# Mutating a minibinder against small ubiquitin-related modifier

The target was small ubiquitin-related modifier (SUMO).

Target sequence: MADQSQASCKTTGNNNTATGPAPASSSEYIKLRVVGQDSNEVHFRVKFGTSMGKLKKSYADRMGVDVGSLRFLFDGRRINDEDTPKTLEIEEDDIIEVYQEQVGGHFVQ

Starting binder sequence: SPRRRRYLRIIREARRRARELARKHRKSAYIEVGLEDDRLRATFLFDLDGGDYSEYARLFRWILREIRQ

In silico complex, binder last:
């Protein structure tokens, strides 16, 4: 019977009650899609206040590459380490694109 | 086609290993694989602040290597 105890976090009008017995506030979590050039995806569940630098590092670690070898873009704009989903205004299921860093002398292969 | 038959074997093995990991670790992470437009595609989902997903990451990297040859 425990599955229904989480429903209290779904209603948009009850954000002030999201701290109930459900897991962490559901209105503060977002799923991001990080898409590589081969169309394979790594999806992250993160909080709106989470540092994008942490996300970038986690992605690189999972892929077995150095984070400095990668460039992350949202809506064509570079994502900096200090950005957050909140400051970038990222919404659920938004796409972050990943490319090889194009600066010379900093290839990590 | 040999390539398509190879992709199907990769998909079946990846799904078997992903299910094994899900039973072993009981985490909210998963790996999904399939064919889309004759391309093998994989998705790896996990909680950024979650625990150690290194076994999932190794499986995901294996899938990516098999795609690229």
């Amino acid at each position: 019977m425990a599955d229904q105890s989480q429903a209290s976090c779904k209603t948009t009008g009850n954000n002030n009650t999201a701290t109930g017995p459900a897991p962490a506030s559901s209105s503060e979590y977002i799923k991001l899609r990080v898409v590589g050039q081969d169309s394979n995806e790594v999806h992250f569940r993160v909080k709106f206040g989470t540092s994008m630098g942490k996300l970038k590092k986690s992605y690189a670690d999972r892929m077995g590459v150095d984070v400095g070898s990668l460039r992350f873009l949202f809506d064509g704009r570079r994502i900096n380490d200090e950005d957050t989903p909140k400051t970038l205004e990222i919404e659920e299921d938004d796409i972050i694109e990943v490319y090889q860093e194009q600066v010379g002398g900093h290839f990590v292969q | 086609s040999p390539r398509r038959r190879r992709y199907l074997r990769i998909i079946r093995e990846a799904r078997r290993r992903a299910r094994e990991l899900a039973r072993k670790h009981r985490k909210s992470a998963y790996i999904e694989v399939g064919l889309e437009d004759d391309r093998l595609r994989a998705t790896f989902l996990f909680d950024l602040d979650g625990g150690d997903y290194s076994e999932y990451a190794r499986l995901f990297r294996w899938i990516l290597r098999e795609i690229r040859q």

Every structure and outcome described here was predicted by computer, not measured in the lab.

Round 1. The binder received isoleucine in place of both Thr43 and Leu45, on its second strand. Both had rested against target His43, and Leu45 also reached target Lys31 and Arg45. Predicted affinity fell, so the starting design remained the parent. Ile43 added a contact with target Glu41, but Ile45 kept only His43. The shorter reach at position 45 may have outweighed the gain.

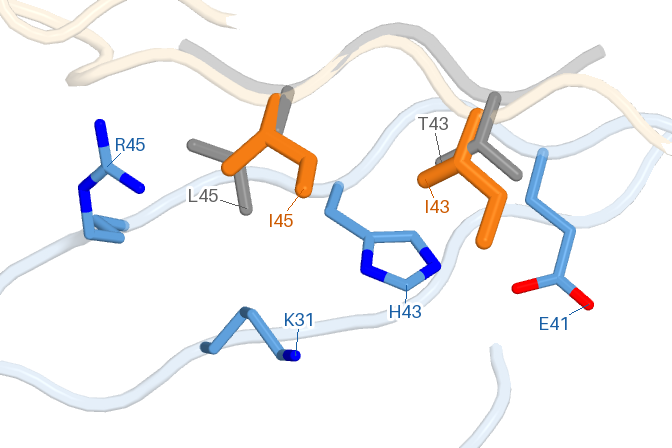
Isoleucine in place of binder Thr43 and Leu45 near target Lys31, Glu41, His43 and Arg45, with old side chains gray, new ones orange and target residues blue. Only one of the repeated predictions is pictured each time, with dashes for its possible hydrogen bonds; the text follows the consensus of the predictions, so the two can differ.

Round 2. Glutamate went in place of binder Arg41 and Asp47, on the same strand. Arg41 had hydrogen-bonded to the backbone of target Ser39, and Asp47 had formed a salt bridge with target Arg45. Predicted affinity decreased sharply, and no reliable bound arrangement emerged. One possible cause was the charge reversal at position 41, which put an acid near the target's own Glu41.

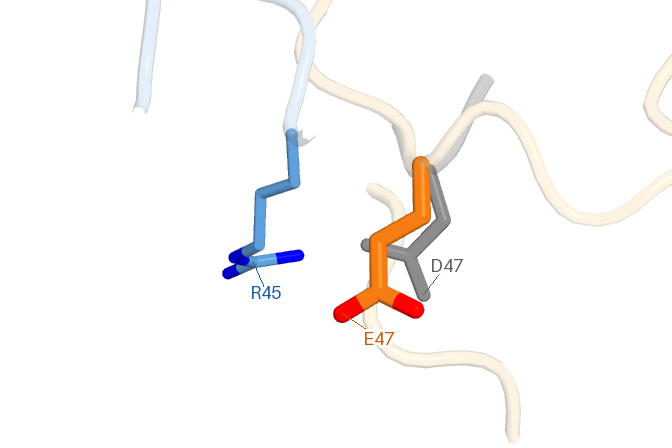
Glutamate in place of binder Asp47, overlaid on the parent's pose beside target Arg45.

Round 3. This variant had glutamate in place of Ser28, a binder loop residue hydrogen-bonded through its backbone to target Arg45, and asparagine in place of Arg41, the partner of target Ser39. It was expected to be a weaker binder. Glu28 formed a salt bridge with Arg45, but Asn41 only grazed Ser39, suggesting that the new charge pair could not make up for losing the long, basic side chain.

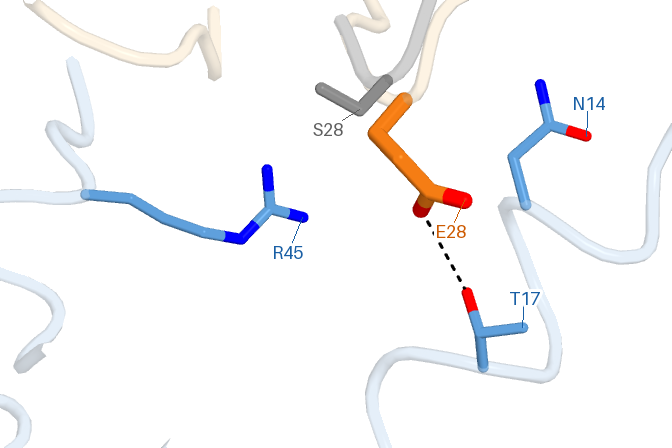
Glutamate in place of binder Ser28 near target Asn14, Thr17 and Arg45, with the parent overlaid on the variant's pose.

Round 4. The mutations were aspartate in place of binder Leu45, which lay against target Lys31, His43 and Arg45, and alanine in place of Leu64, which met target Asn40 and Met63 from the binder's second helix. Predicted affinity was far lower, and the binder could not be placed with confidence. Removing two nonpolar side chains probably cost too much buried surface, even with positive charges near the aspartate.

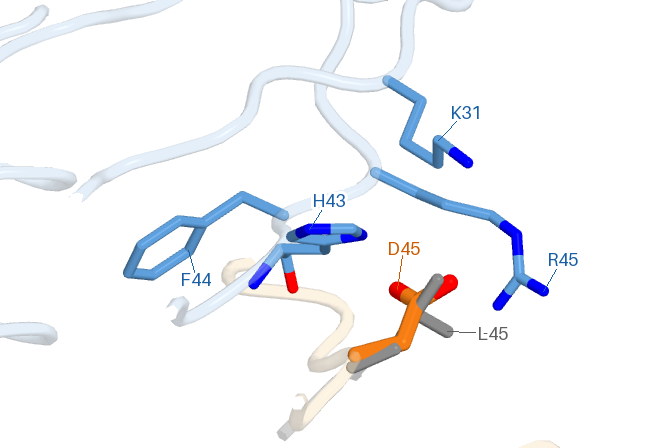
Aspartate in place of binder Leu45, overlaid on the parent's pose near target Lys31, His43 and Arg45.

Round 5. The binder's second helix took valine in place of Ala57, which touched target Arg62, and aspartate in place of Leu64, the neighbor of target Asn40 and Met63. Predicted affinity fell steeply, leaving no trustworthy pose to inspect. A charge beside methionine could be costly to bury, and valine is both bulkier than alanine and less suited to a helix.

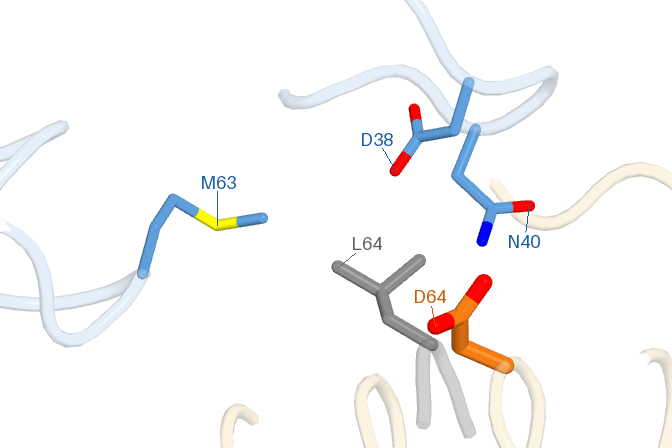
Aspartate in place of binder Leu64, with target Asp38, Asn40 and Met63.

Round 6. Two binder loops changed, with glutamine in place of Ser28 and valine in place of Leu48. Both old residues had made backbone hydrogen bonds to target Arg45, and Leu48 also nestled among target Phe44, Val46, Lys54 and Leu55. The result was a large decrease in predicted affinity, with the binding geometry uncertain. Valine may have been too short to fill that mostly hydrophobic pocket between the target's strand and helix.

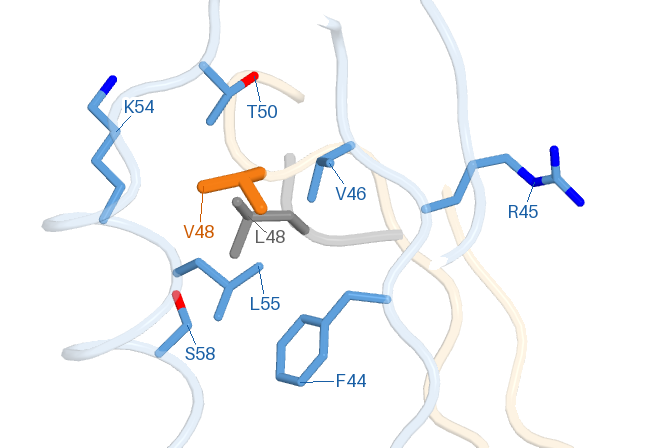
Valine in place of binder Leu48, among target Phe44, Val46, Lys54 and Leu55.

Round 7. The only mutation was threonine in place of binder Phe46. The phenylalanine had contacted target Val42, Phe44 and Arg62, while its backbone paired with target His43 and Arg45. Predicted affinity rose, and this design became the parent. Thr46 gave up Val42 but kept the other contacts and added a hydrogen bond to Arg62. Elsewhere in the binder, Phe44 picked up Val42 and the Asp47 backbone bonded to Arg62, although Asp47 and Leu48 lost contacts with Arg45. Threonine likely helped because it favors strands and offers arginine a polar partner.

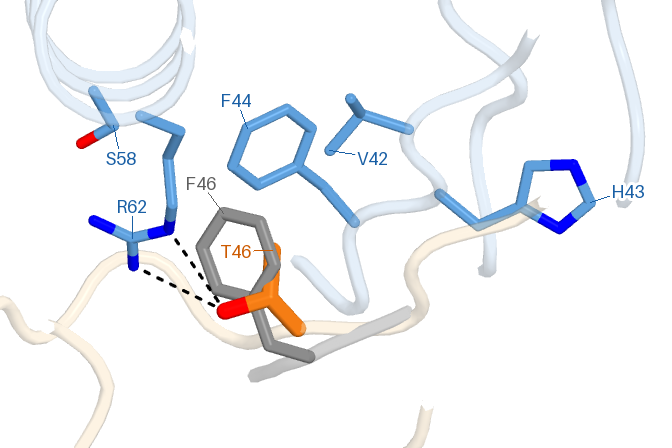
Threonine in place of binder Phe46, with target Val42, His43, Phe44 and Arg62.

Round 8. Glutamate was put in place of binder Arg12, a first-helix residue with no lasting target contact, and of Asp47, whose backbone bonded to target Arg62. Predicted affinity increased, and both mutations were carried forward. Glu47 kept the same bond and Glu12 made no steady contact, so the contacts did not explain the gain. Glu47 was evidently acceptable here, hinting that position 41 had been the trouble in round 2.

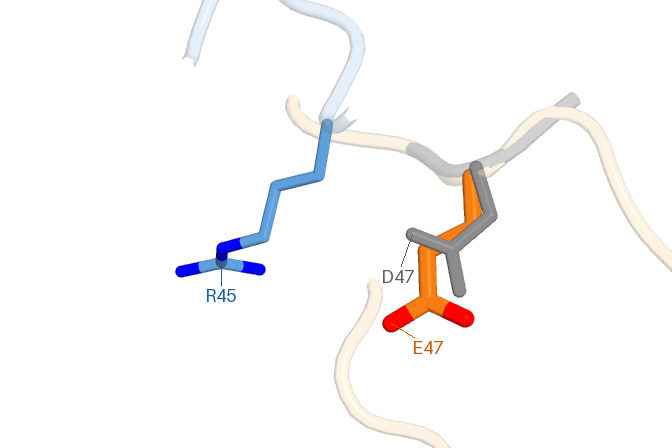
Glutamate in place of binder Asp47, beside target Arg45.

Round 9. Four binder mutations came together: leucine in place of Phe44, phenylalanine in place of Leu45, glycine in place of Thr46 and arginine in place of Ala57. The first three had lain along the target strand from Glu41 to Arg45, and all but Leu45 touched target Arg62. Predicted affinity was much lower, and no dependable complex was found. Glycine may have loosened the strand, while the new arginine could have crowded and repelled Arg62.

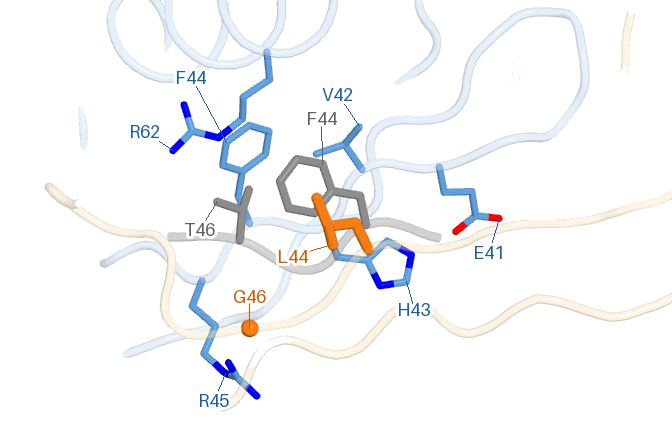
Leucine in place of binder Phe44 and glycine in place of Thr46, overlaid on the parent's pose by target Val42, His43 and Arg62.

Round 10. Next came arginine in place of binder Glu47, whose backbone bonded to target Arg62, and serine in place of Ile67, a second-helix residue that just brushed target Asn40. Predicted affinity fell a long way, and the binder's position was unresolved. Arg47 might have been repelled by target Arg45, or the serine might have weakened the binder's own packing.

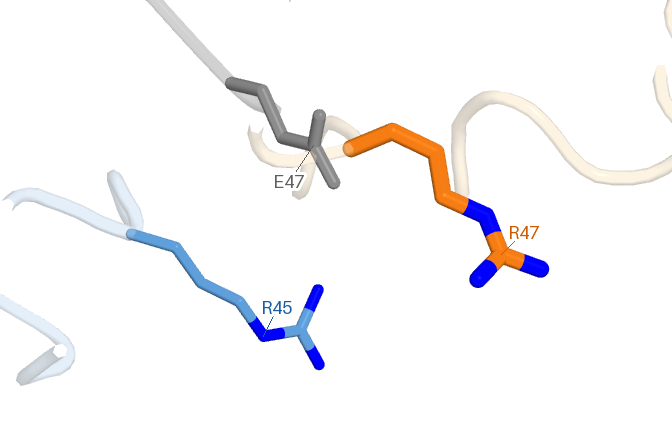
Arginine in place of binder Glu47, overlaid on the parent's pose next to target Arg45.

Round 11. The binder took tryptophan in place of Thr43, aspartate in place of Phe44, glutamine in place of Tyr53 and lysine in place of Ala57. Thr43 had touched target His43, and Phe44 had covered target Val42 and Arg62. Ala57 and, faintly, the loop residue Tyr53 also met Arg62. This was expected to be a far weaker binder, and it had no convincing pose. Trading an interface ring for a small acid was a plausible cause, though any of the four could have contributed.

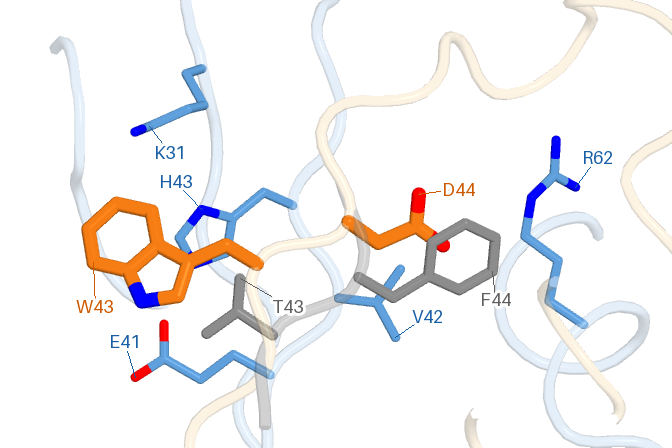
Tryptophan in place of binder Thr43 and aspartate in place of Phe44, overlaid on the parent's pose near target Val42, His43 and Arg62.

Round 12. This round put leucine in place of binder Arg41, phenylalanine in place of Leu48, and methionine in place of both Ala57 and Arg61. Arg41 had skimmed target Ser39 through Glu41, and Leu48 had filled the pocket by target Phe44 and Leu55. Ala57 leaned on target Arg62, while Arg61 bonded to that residue's backbone and touched target Met63. Predicted affinity decreased greatly, and the new contacts could not be read reliably. The larger residues at 48 and 57 may not have fitted.

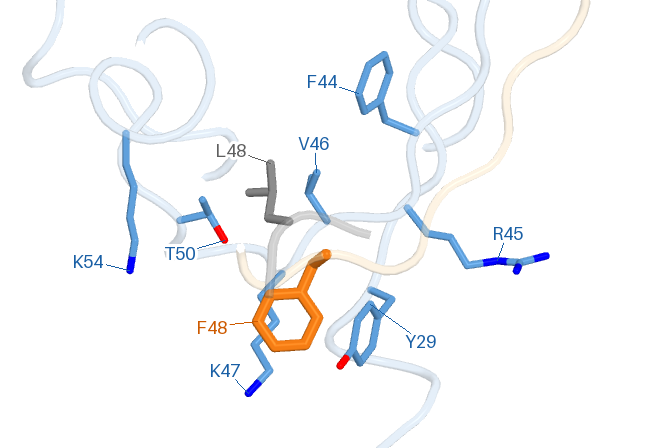
Phenylalanine in place of binder Leu48, with target Tyr29, Phe44, Val46 and Lys54.

Round 13. The binder's second strand received tryptophan in place of Phe44, which lay on target Val42 and Arg62, and tyrosine in place of Leu45, which touched target Lys31 and His43. Predicted affinity was higher, making this the new parent. Trp44 kept both contacts and the backbone bonds to target Glu41 and His43. Tyr45 touched only His43, and binder Thr43 gained a contact with Glu41. Broader aromatic surfaces perhaps covered the site more fully, but neither mutation was tested alone.

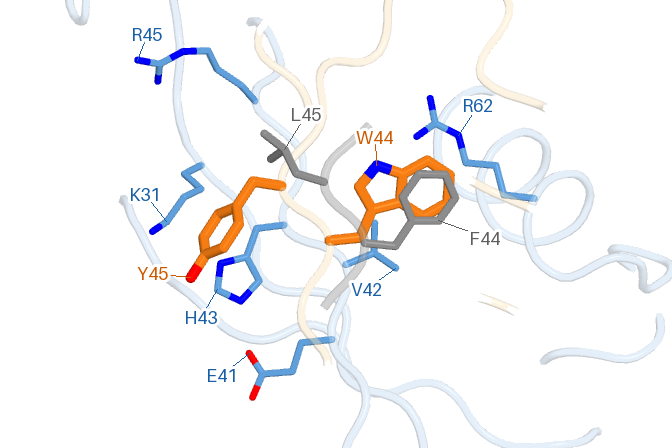
Tryptophan in place of binder Phe44 and tyrosine in place of Leu45, with target Lys31, Val42, His43 and Arg62.

Round 14. The binder mutations were serine in place of Ala18 and tyrosine in place of His25 in the first helix, arginine in place of Gly34 in the first strand, and lysine in place of Arg41. Only Arg41 had steadily engaged the target, by then through a salt bridge with Glu41. Predicted affinity rose, and all four were kept. Lys41 retained the bridge and packed against Glu41, a contact binder Thr43 lost, though it also sat near the like charge of target Arg33. Lysine may have fitted better, or the other three, still without steady contacts, may have acted through the fold.

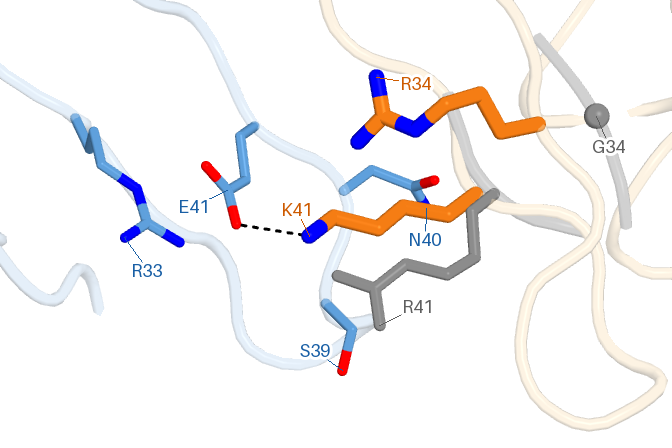
Lysine in place of binder Arg41 and arginine in place of Gly34, with target Arg33, Ser39, Asn40 and Glu41.

Round 15. Tyrosine went in place of binder Leu40, a strand residue with no regular target partner, and histidine in place of Lys41, which paired with target Glu41. Predicted affinity was lower than the parent's. Tyr40 found no partner either, and His41 made only glancing contact with target Ser39. Histidine is shorter than lysine and mostly uncharged, so the lost salt bridge was the likeliest reason.

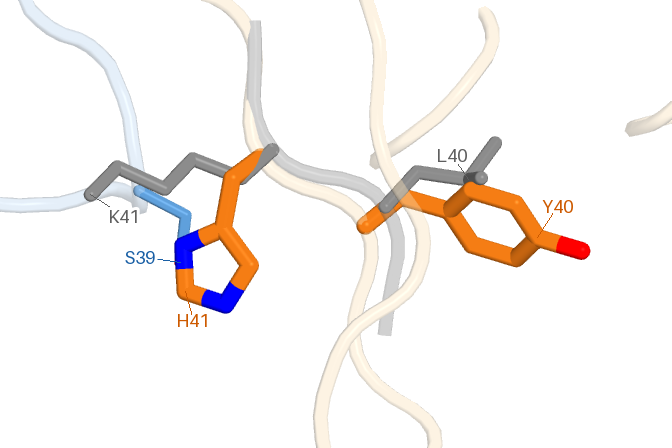
Tyrosine in place of binder Leu40 and histidine in place of Lys41 near target Ser39, with the parent overlaid on the variant's pose.

Round 16. Four binder positions returned to their starting residues: phenylalanine in place of Trp44 and Thr46, leucine in place of Tyr45, and aspartate in place of Glu47. Tyr45 had rested on target His43, and the other three all engaged target Arg62. Predicted affinity decreased. Several early contacts came back, including salt bridges from binder Asp47 and Asp49 to target Arg45 and Lys54, respectively. However, positions 46 and 47 lost their hydrogen bonds to Arg62. Those bonds, the larger rings at 44 and 45, or both apparently mattered more.

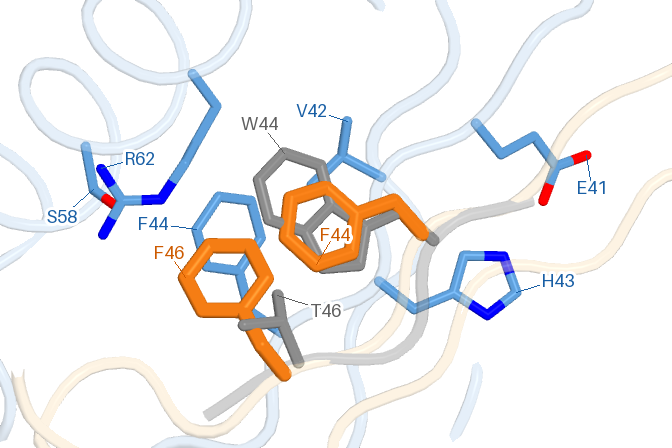
Phenylalanine in place of binder Trp44 and Thr46, with target Val42, His43, Phe44 and Arg62.

Round 17. The binder took leucine in place of Glu47, whose backbone bonded to target Arg62, and serine in place of Asp49, a loop residue lightly touching target Lys54. The variant was expected to be a weaker binder. Leu47 kept the backbone bond and lay against target Arg45, while Ser49 had no steady contact. Removing two acids probably reduced the general attraction to this positively charged part of the target.

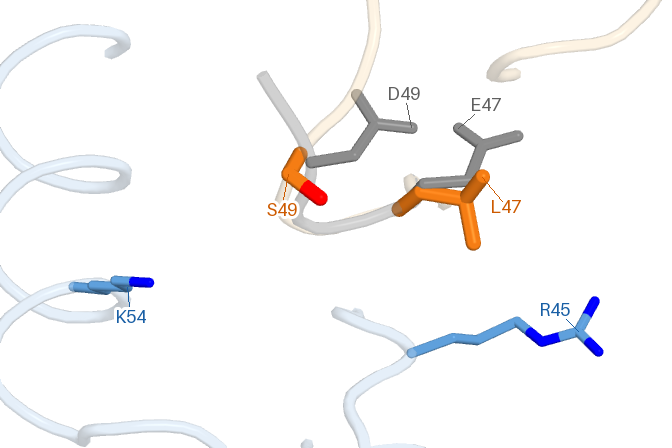
Leucine in place of binder Glu47 and serine in place of Asp49, with target Arg45 and Lys54.

The best design was the one from round 14, which also carried the mutations from rounds 7, 8 and 13. Its predicted affinity was far higher than the starting binder's, and its interface was modelled with confidence.

Final binder sequence: SPRRRRYLRIIEEARRRSRELARKYRKSAYIEVRLEDDRLKATWYTELDGGDYSEYARLFRWILREIRQ

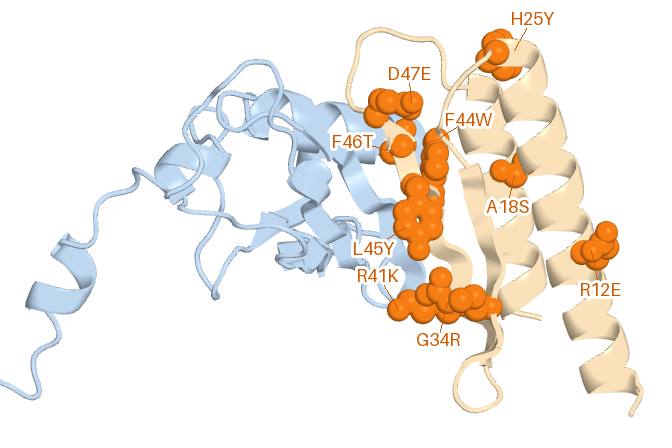
The whole final complex, with the target pale blue, the binder pale orange and side chains that differ from the start shown as orange spheres.

Against this target, the predictions favored a binder strand that paired with target Glu41, His43 and Arg45 through the backbones of positions 42, 44 and 46. Along it, they preferred a long, basic residue at 41 facing target Glu41, large aromatics at 44 and 45 as a pair, and threonine at 46 to hydrogen-bond with target Arg62. Only the threonine's benefit was shown in isolation. Beyond the strand, the favored designs kept binder Leu48 in the pocket between the target's strand and helix, a small Ala57 against target Arg62, and Phe60, Arg61 and Leu64 over the patch around target Asn40, Val42 and Met63. Acids at binder positions 47 and 49 seemed to suit the basic surface nearby.

The changes to avoid were less certain, because each came with other mutations. Predicted affinity was lower in variants that removed the positive charge at binder position 41 or the negative charge at 47, put aspartate at 44, 45 or 64, placed glycine at 46, resized Leu48 or enlarged Ala57.